# Designing a minibinder against a DUF169 domain-containing protein

The target is a DUF169 domain-containing protein from Actinomycetes.

Target sequence: MRELADRLTSVLDLTFPPVALRFTTTAPADVPPPARPLPSACAMWREAERRTFYAPAGDHHGCPVGTMVMGFPVDEVGDRLGEVVTAMAACGYLSPEEAAAIPSVGRASSGIVYGPLADAGDTPDVVLLWVNAKQAMLLTEADGTAAWTAPPATVSGRPGCTALPLALQGGRPATSLGCIGMRTFTGIPDHLMLVAVPGAALRGFTDDVERLAAANDSMLALYSAMTP

Starting binder: MRRRGGSSSEAKSNPRRRRRILLRVFQRLLRKLEKLRDDLDDDEGDKKKKEILDKLIRAIREIINALERRTRDDDDDDR

The two are predicted to dock like this:
């Protein structure tokens, strides 16, 4: 995976390294825990920029919504999930219909291996990229969602971690503007957004991004000659 | 008699079963909130707490209704 991580980082000039997630049914024997307790799955994404670690389902319970979205058992977060979602609905943050329909990763797992894509062995389940608007422009051109004849695109939002199950369900990249919880837990700069890429699509997507980057460089030269 | 194997595995991967577990979570929370609301005195000191609890109870009843509608749709699809 180091080749693909280096290619993506170079072609996009990424501020933060790509992160890889692998859902597991057993704890891997040679992967350490996180260096410290982390409050949520999205906080784990930031730690995964620097090191590989394993977090079992229980380590995600600091964010009950994130526990649900990552596909872990919801009865294990008990009344805390009910309390936070009810509070969101009561203050008008989301509708009851939205609360009933939040997507989840559909596969059973016991935990997640997080780490830099560059350090991943074989293909991960999901890769995460932090991108600005120009980088997102390129990625959505490469994945075909920003085509001239495309219907209006949608982006995922709250909760920001739903980008992961949506990418897995669709078998293609999912773009999320994030949510206030994600921005709080990650501290990500306001101008960056999240793209989740299914591991199965990663090589083809990287090839397409590089091809579209070369085409965009040609158009940049053309349009620059047209402007004062 | 199955001891425990079906409920844990099935709950992790089955969207219909996950909705039923969520429904029970919210129903339990509703009962707790209704008890707290019923335990409040009529004095002025409890007015803000009553208003907060009434908003929470209303919201959770609507979430339960939404989950029940989706559960009925699942059952109808099985016919």
């Amino acid at each position: 995976m180091r080749e693909l991580a280096d290619r993506l980082t170079s072609v996009l000039d990424l501020t933060f390294p790509p992160v890889a997630l692998r859902f597991t049914t057993t704890a891997p024997a040679d992967v350490p825990p996180p260096a410290r307790p982390l409050p949520s799955a999205c906080a784990m994404w930031r730690e995964a920029e620097r090191r590989t670690f394993y977090a079992p389902a229980g380590d995600h319970h600091g964010c009950p919504v994130g526990t649900m979205v990552m596909g872990f058992p919801v009865d294990e977060v008990g009344d805390r999930l009910g309390e936070v979602v009810t509070a969101m609905a009561a203050c008008g943050y989301l509708s009851p219909e939205e609360a009933a329909a939040i997507p989840s990763v559909g596969r059973a797992s016991s935990g997640i291996v997080y780490g830099p894509l560059a350090d991943a062995g074989d293909t991960p389940d999901v890769v995460l990229l932090w991108v600005n608007a120009k980088q997102a422009m390129l990625l959505t051109e490469a994945d075909g969602t920003a085509a001239w004849t495309a219907p209006p695109a949608t982006v995922s939002g709250r909760p920001g971690c739903t980008a992961l199950p949506l990418a897995l369900q669709g078998g293609r990249p999912a773009t999320s503007l994030g949510c206030i919880g994600m921005r709080t837990f990650t501290g990500i700069p306001d101008h960056l957004m999240l793209v989740a890429v299914p591991g199965a699509a990663l090589r083809g997507f990287t090839d397409d991004v590089e091809r579209l980057a070369a085409a965009n460089d040609s158009m940049l030269a053309l349009y620059s000659a047209m402007t004062p | 008699m199955r001891r425990r194997g079906g409920s844990s595995s099935e709950a992790k991967s089955n969207p219909r079963r996950r909705r039923r577990i969520l429904l029970r979570v919210f129903q339990r929370l509703l009962r707790k909130l209704e008890k707290l609301r019923d335990d409040l005195d009529d004095d002025e000191g409890d007015k803000k707490k009553k208003e907060i609890l009434d908003k929470l109870i209303r919201a959770i009843r609507e979430i339960i209704n939404a989950l029940e509608r989706r559960t009925r749709d699942d059952d109808d699809d099985d016919r």

All structures and outcomes here are computed predictions, and none has been tested experimentally.

Variant 1. Following F26Y and L29I, the complex is predicted to be less stable. In the binder's first helix, Phe26 rests on target Gly82 and Val85, but tyrosine keeps only the glycine contact. Ile29 retains leucine's contacts with target Gly82 and Glu83 and adds Asp79. The hydroxyl may suit this nonpolar patch poorly, though either change could be responsible. Both are dropped.

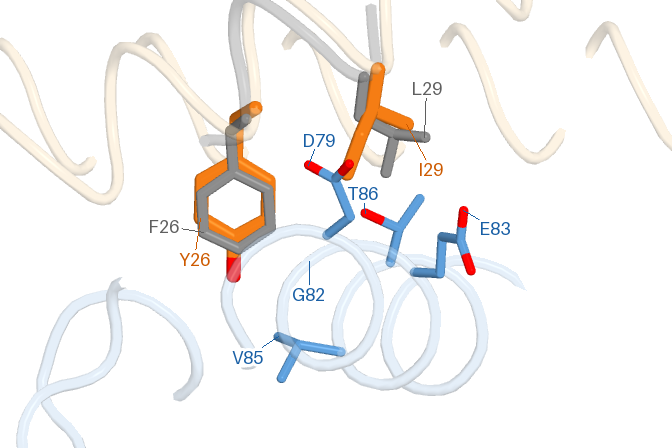
L29I and F26Y near target Asp79, Gly82, Glu83 and Val85, with old side chains gray, new ones orange and target residues blue. Throughout, dashed lines are the polar contacts of just the one model drawn; the text follows the consensus of the predictions, so the two can differ.

Variant 2. K55Q, I63V, A66L and R70F give a binder predicted to be much looser than the working design, with no reliable placement on the target. All lie in the binder's second helix. Ile63 had covered target Val85, Pro96 and Ala99, and Arg70 lay against Ala100 and Ala101, while Lys55 and Ala66 only grazed the surface. Valine may underfill its site, or leucine crowd the space at 66. None is kept.

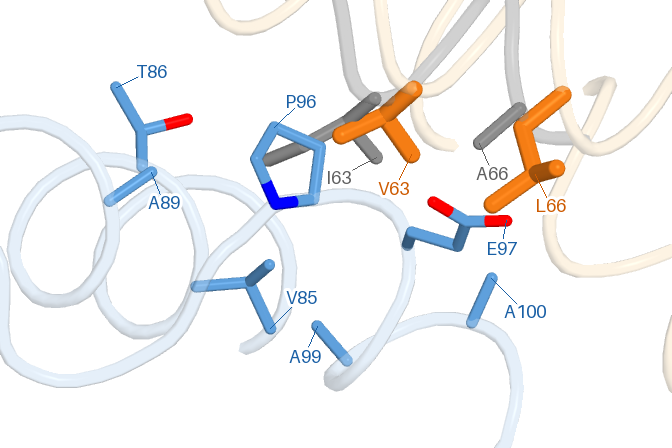
I63V and A66L beside target Val85, Pro96, Glu97, Ala99 and Ala100.

Variant 3. Predicted affinity following L22M turns out higher. Leu22, in the first helix, contacted target Met68, whereas methionine reaches Val74 and Leu81. Its longer, unbranched chain probably settles more easily among these hydrophobic residues. Met22 enters the working design.

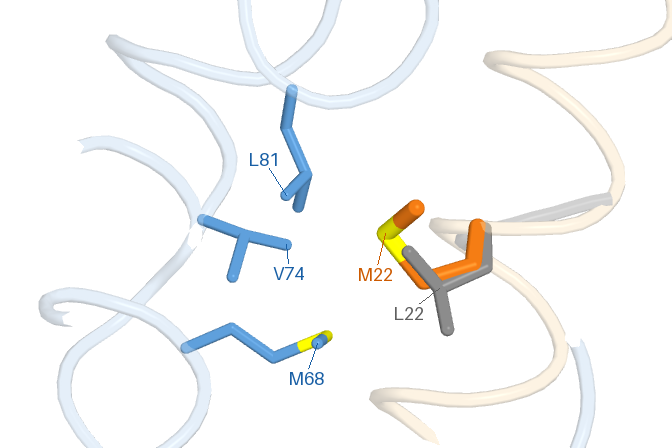
L22M with target Met68, Val74 and Leu81.

Variant 4. After E62W and R69K, the modelled complex is far less stable, and its arrangement becomes uncertain. On the second helix, Glu62 had leaned on target Pro96, and Arg69 formed a salt bridge with Glu97. Tryptophan may be too bulky there, and lysine, although still positive, has less reach than arginine. The pair is discarded.

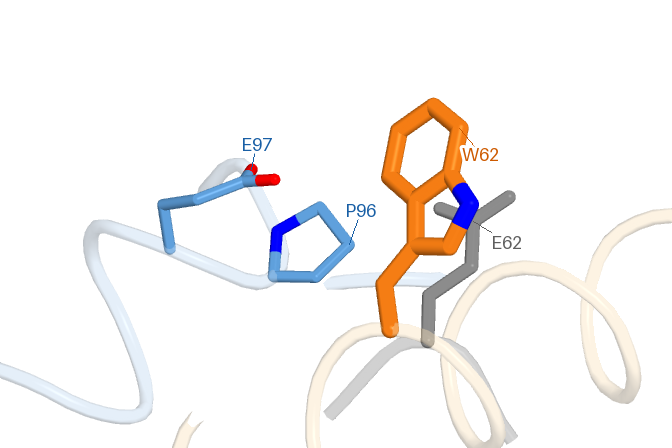
E62W next to target Pro96 and Glu97.

Variant 5. With A59R and R70S, the binder is expected to be much looser than the working design, and it no longer docks convincingly. Binder Ala59 sat against target Ala89 and Ala90, a close approach that probably leaves no room for arginine. Serine may also forfeit Arg70's contact with target Ala101. Neither is retained.

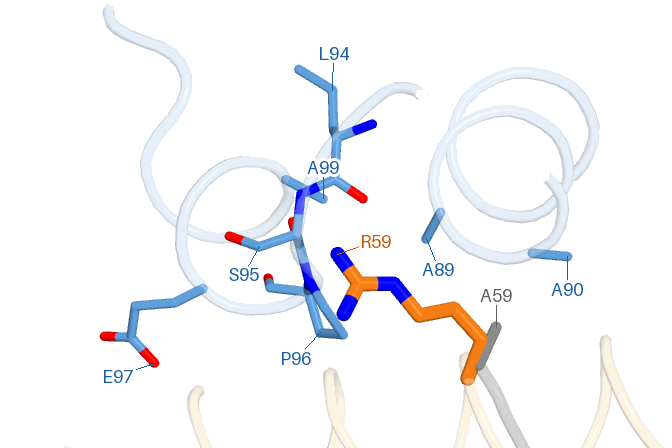
A59R, overlaid on the earlier design's pose, near target Ala89, Ala90, Leu94 and Pro96.

Variant 6. Computed affinity following K32R and K55Y falls sharply, leaving no dependable model of the complex. Lys32, in the first helix, had paired with target Asp79, and Lys55 just brushed Ala90. Arginine preserves the charge, so tyrosine is the likelier culprit, although the old contacts hardly explain so large a loss. Both lysines stay.

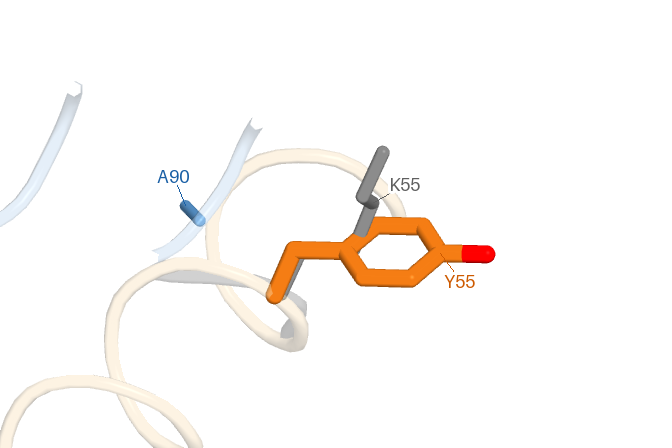
K55Y, superimposed on the earlier design's pose, beside target Ala90.

Variant 7. Following N14F and V25I, the predicted complex is more stable. Early in the first helix, Asn14 only skimmed target Gly106 and Ala108. Phenylalanine lies across loop residues Gly71, Gly106, Arg107 and Ala108, while Ile25 covers Gly78 as valine did. Binder Arg18 also gains a hydrogen bond to the backbone of target Met68, and Met22 loses Val74. Glycines leave backbone exposed for a flat ring to rest on, so Phe14 plausibly helps, though its share is not isolated. Both changes carry forward.

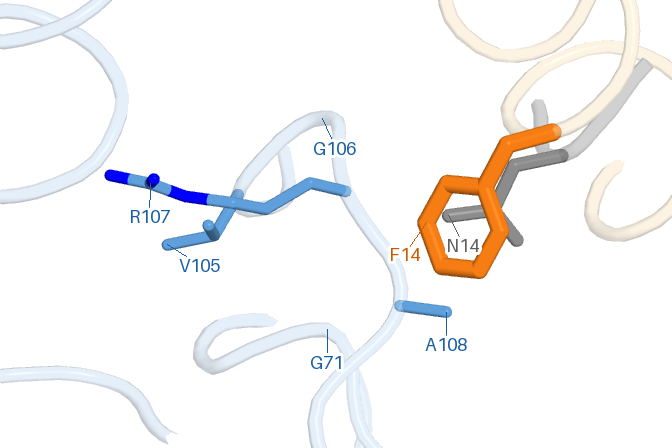
N14F against target Gly71, Gly106, Arg107 and Ala108.

Variant 8. F14W and K32R yield a binder predicted to be about as tight as the working design. Trp14 hydrogen-bonds to the backbone of target Val105 and keeps Gly106 and Ala108, but gives up Gly71 and Arg107. Arg32 pairs with target Glu83 as well as Asp79. Gains and losses may cancel, and neither change is adopted. Arginine's being tolerated here adds to the suspicion of K55Y in variant 6.

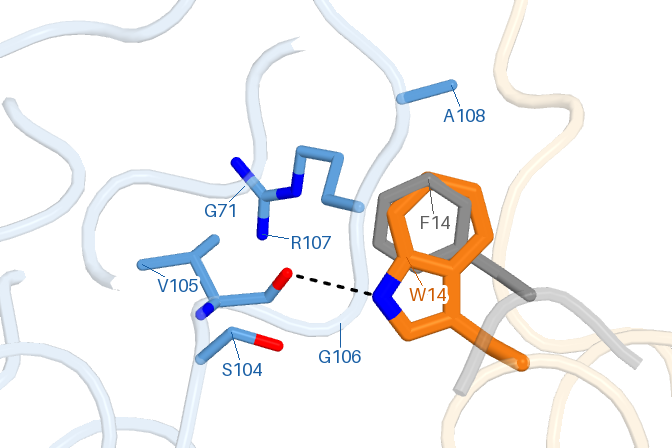
F14W among target Gly71, Val105, Gly106, Arg107 and Ala108.

Variant 9. Expected affinity following E10K, K55E, L56M and I63K is far lower, and the binder finds no clear position. Glu10 had no lasting target contact and Lys55 very little, but Leu56 touched target Thr86, and Ile63 covered Pro96 and Ala99. A charge on that nonpolar patch is a plausible cause, though the changes cannot be separated. All are rejected.

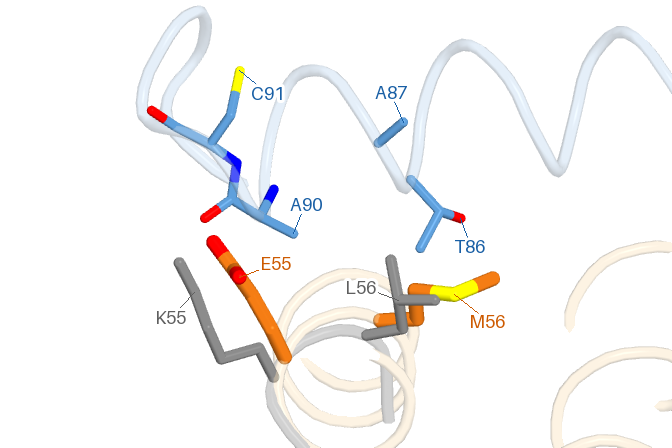
L56M and K55E, laid onto the earlier design's pose, near target Thr86, Ala87 and Ala90.

Variant 10. Following R79Q, the complex is predicted to be about equally stable. This is the binder's last residue, in a loop, and neither side chain makes a persistent contact with the target, which probably explains the indifference. The working design keeps arginine.

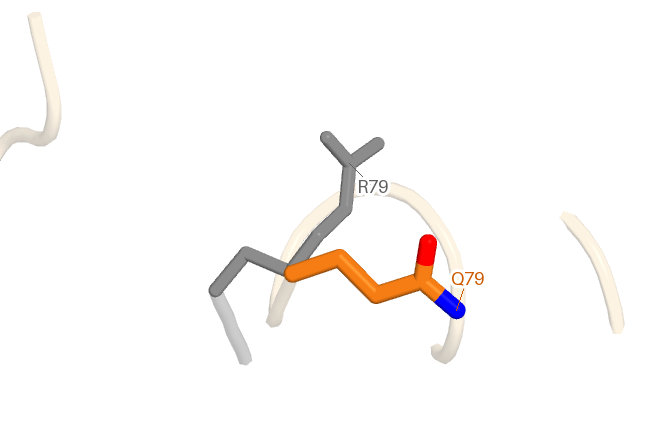
R79Q, with no target residue near enough to be drawn.

Variant 11. A11L and I25Y produce a much looser binder in the prediction, without a trustworthy docked structure. Binder Ala11 had no regular contact, whereas Ile25 sat directly on target Gly78. Valine and isoleucine both fit there, so a long aromatic side chain may force the helices apart. Neither change survives.

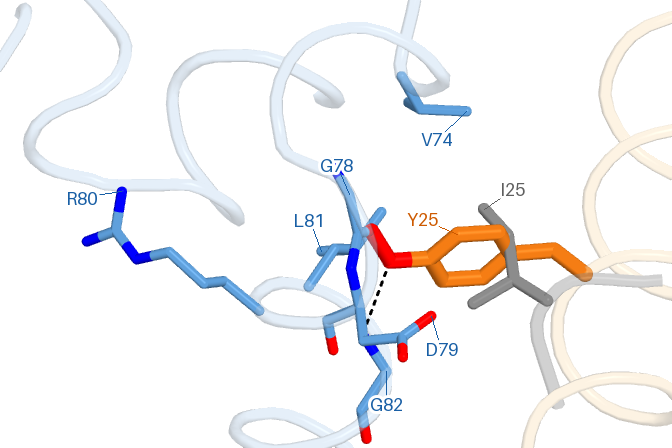
I25Y near target Val74, Gly78, Asp79 and Leu81.

Variant 12. Modelled affinity following L56I and E62I turns out far lower, with the binder's placement unresolved. Leu56 had met target Thr86, and Glu62 met Pro96. Isoleucine branches close to the backbone, which may suit these contacts and the second helix less well, but the contacts do not settle the cause. Both are set aside.

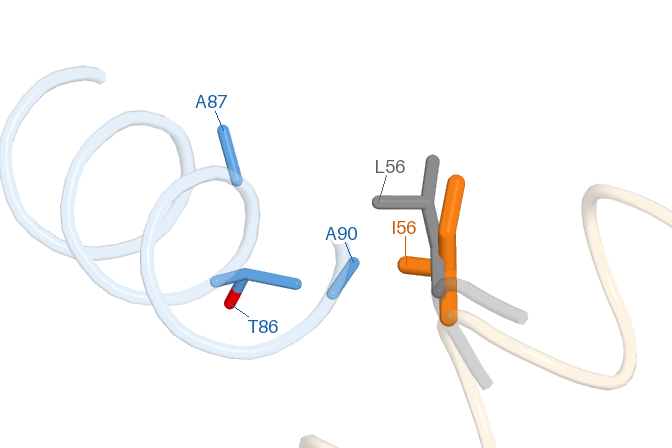
L56I beside target Thr86, Ala87 and Ala90.

Variant 13. After L29E, L56K, L67I and R79Q, the computed complex is more stable. Lys56 extends from target Thr86 to Ala90, presumably using its long aliphatic stem, and Ile67 keeps leucine's contact with Ala100. Glu29 still lies on target Gly82 and Glu83, despite sharing the latter's charge. Binder Lys32 now pairs with Glu83, perhaps easing that repulsion. Binder Ile25 and Ile60 pick up target Val74 and Thr86 respectively, while Ala66 loses Glu97 and Arg70 loses Ala100. Gln79 remains away from the target and made no difference alone, so the gain probably comes from among the other changes. The whole set joins the working design.

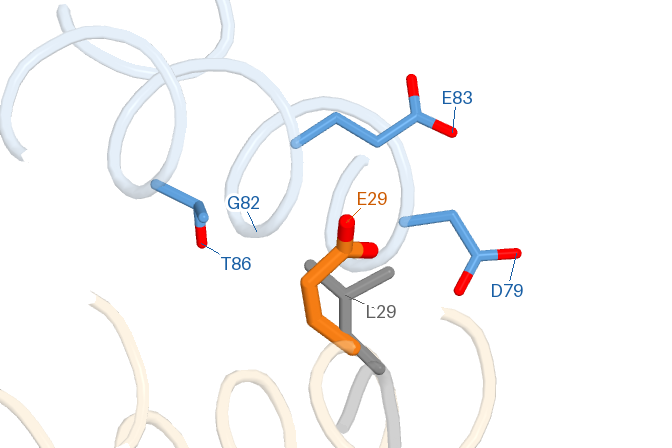
L29E facing target Asp79, Gly82, Glu83 and Thr86.

Variant 14. With D46N and K56L, the binder is predicted to be looser than the working design. Position 46, in the second helix, has no sustained target contact either way. Restoring Leu56 keeps target Thr86 but loses Ala90. Binder Ile25 also lets go of Val74, Ile63 trades Ala100 for Ala89, and Arg70 regains Ala100. This suggests that lysine's reach is useful at 56, although D46N could contribute. Neither change is kept.

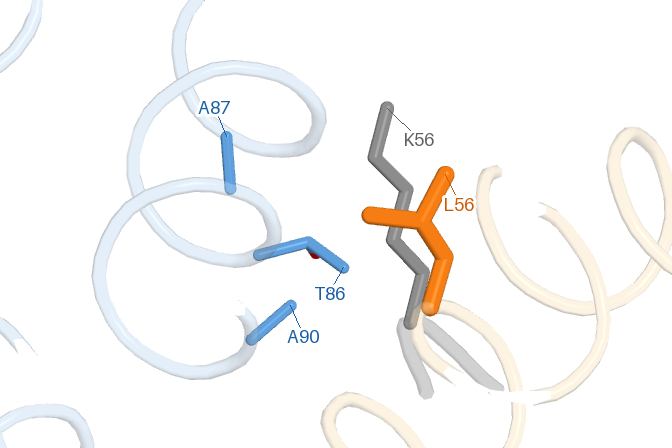
K56L with target Thr86, Ala87 and Ala90.

Variant 15. Predicted affinity following E29P, K32P, E62Y and A66L is much lower, and no credible complex emerges. Prolines lack the backbone NH that a helix needs, so they probably distort the first helix where it meets target Gly82 and Glu83, and Lys32's salt bridge becomes impossible. Tyr62 and Leu66 also add bulk near target Pro96. All are discarded.

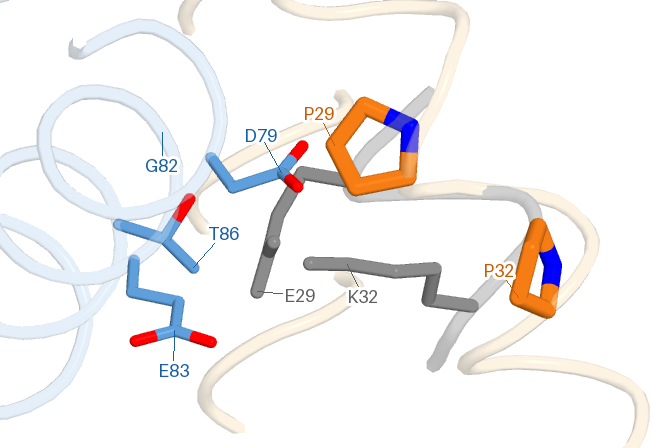
E29P and K32P, overlaid on the earlier design's pose, near target Asp79, Gly82 and Glu83.

Variant 16. Following F26W and I63F, the modelled complex is far less stable and has no well-defined arrangement. Binder Phe26 had fitted against target Gly82 and Val85, and Ile63 against Pro96, Ala99 and Ala100. Both replacements are hydrophobic but larger, which suggests that at least one site cannot take the extra volume. The working design stands.

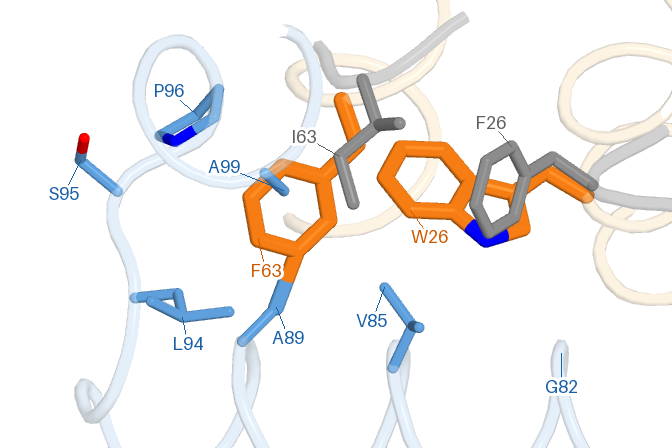
I63F and F26W near target Gly82, Val85, Pro96 and Ala99.

The best design overall is variant 13, which carries N14F, L22M, V25I, L29E, L56K, L67I and R79Q. It is predicted to bind far better than the starting design, with a confidently modelled interface.

Final binder: MRRRGGSSSEAKSFPRRRRRIMLRIFQRELRKLEKLRDDLDDDEGDKKKKEILDKKIRAIREIINAIERRTRDDDDDDQ

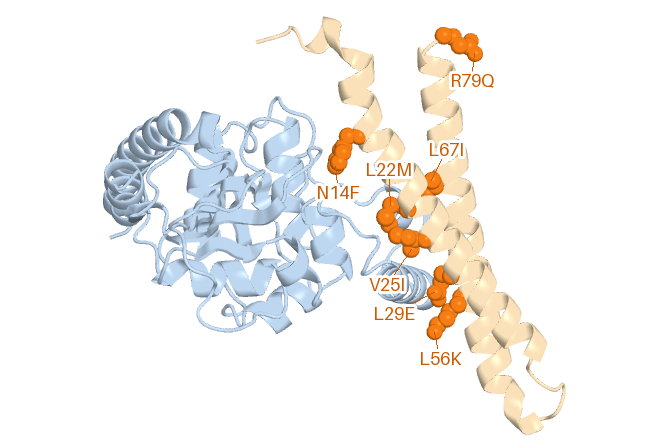
The whole final complex, with the target pale blue, the binder pale orange and side chains that differ from the start as orange spheres.

The predictions favor two binder helices fitted closely to a target surface rich in glycine and alanine. On the first helix, they favor an aromatic ring at 14 over target Gly106 to Ala108, Arg18 bonding to the backbone of Met68, Gly71 and Phe72, and a flexible methionine at 22 against Met68 and Leu81. A compact aliphatic residue suits 25 over target Gly78, and phenylalanine suits 26 over Gly82 and Val85. Positive side chains at 28 and 32 meet target Asp79 and Glu83. Glu29 is tolerated there, with no evidence that it helps by itself.

On the second helix, the preferred arrangement has Lys56 spanning target Thr86 and Ala90, Ile60 on Thr86, and a small Ala59 against Ala89 and Ala90. Binder Glu62 rests on target Pro96, Ile63 and Ile67 cover the patch from Pro96 to Ala100, Arg69 pairs with Glu97, and Arg70 lies on Ala101.

The predictions argue against larger rings at 25 and 26, added bulk at 59 and 66, and prolines within the first helix. Every variant that replaced Lys55, Glu62 or Ile63 also fared far worse. Each of these warnings comes from changes made in combination, so none is established for a single residue.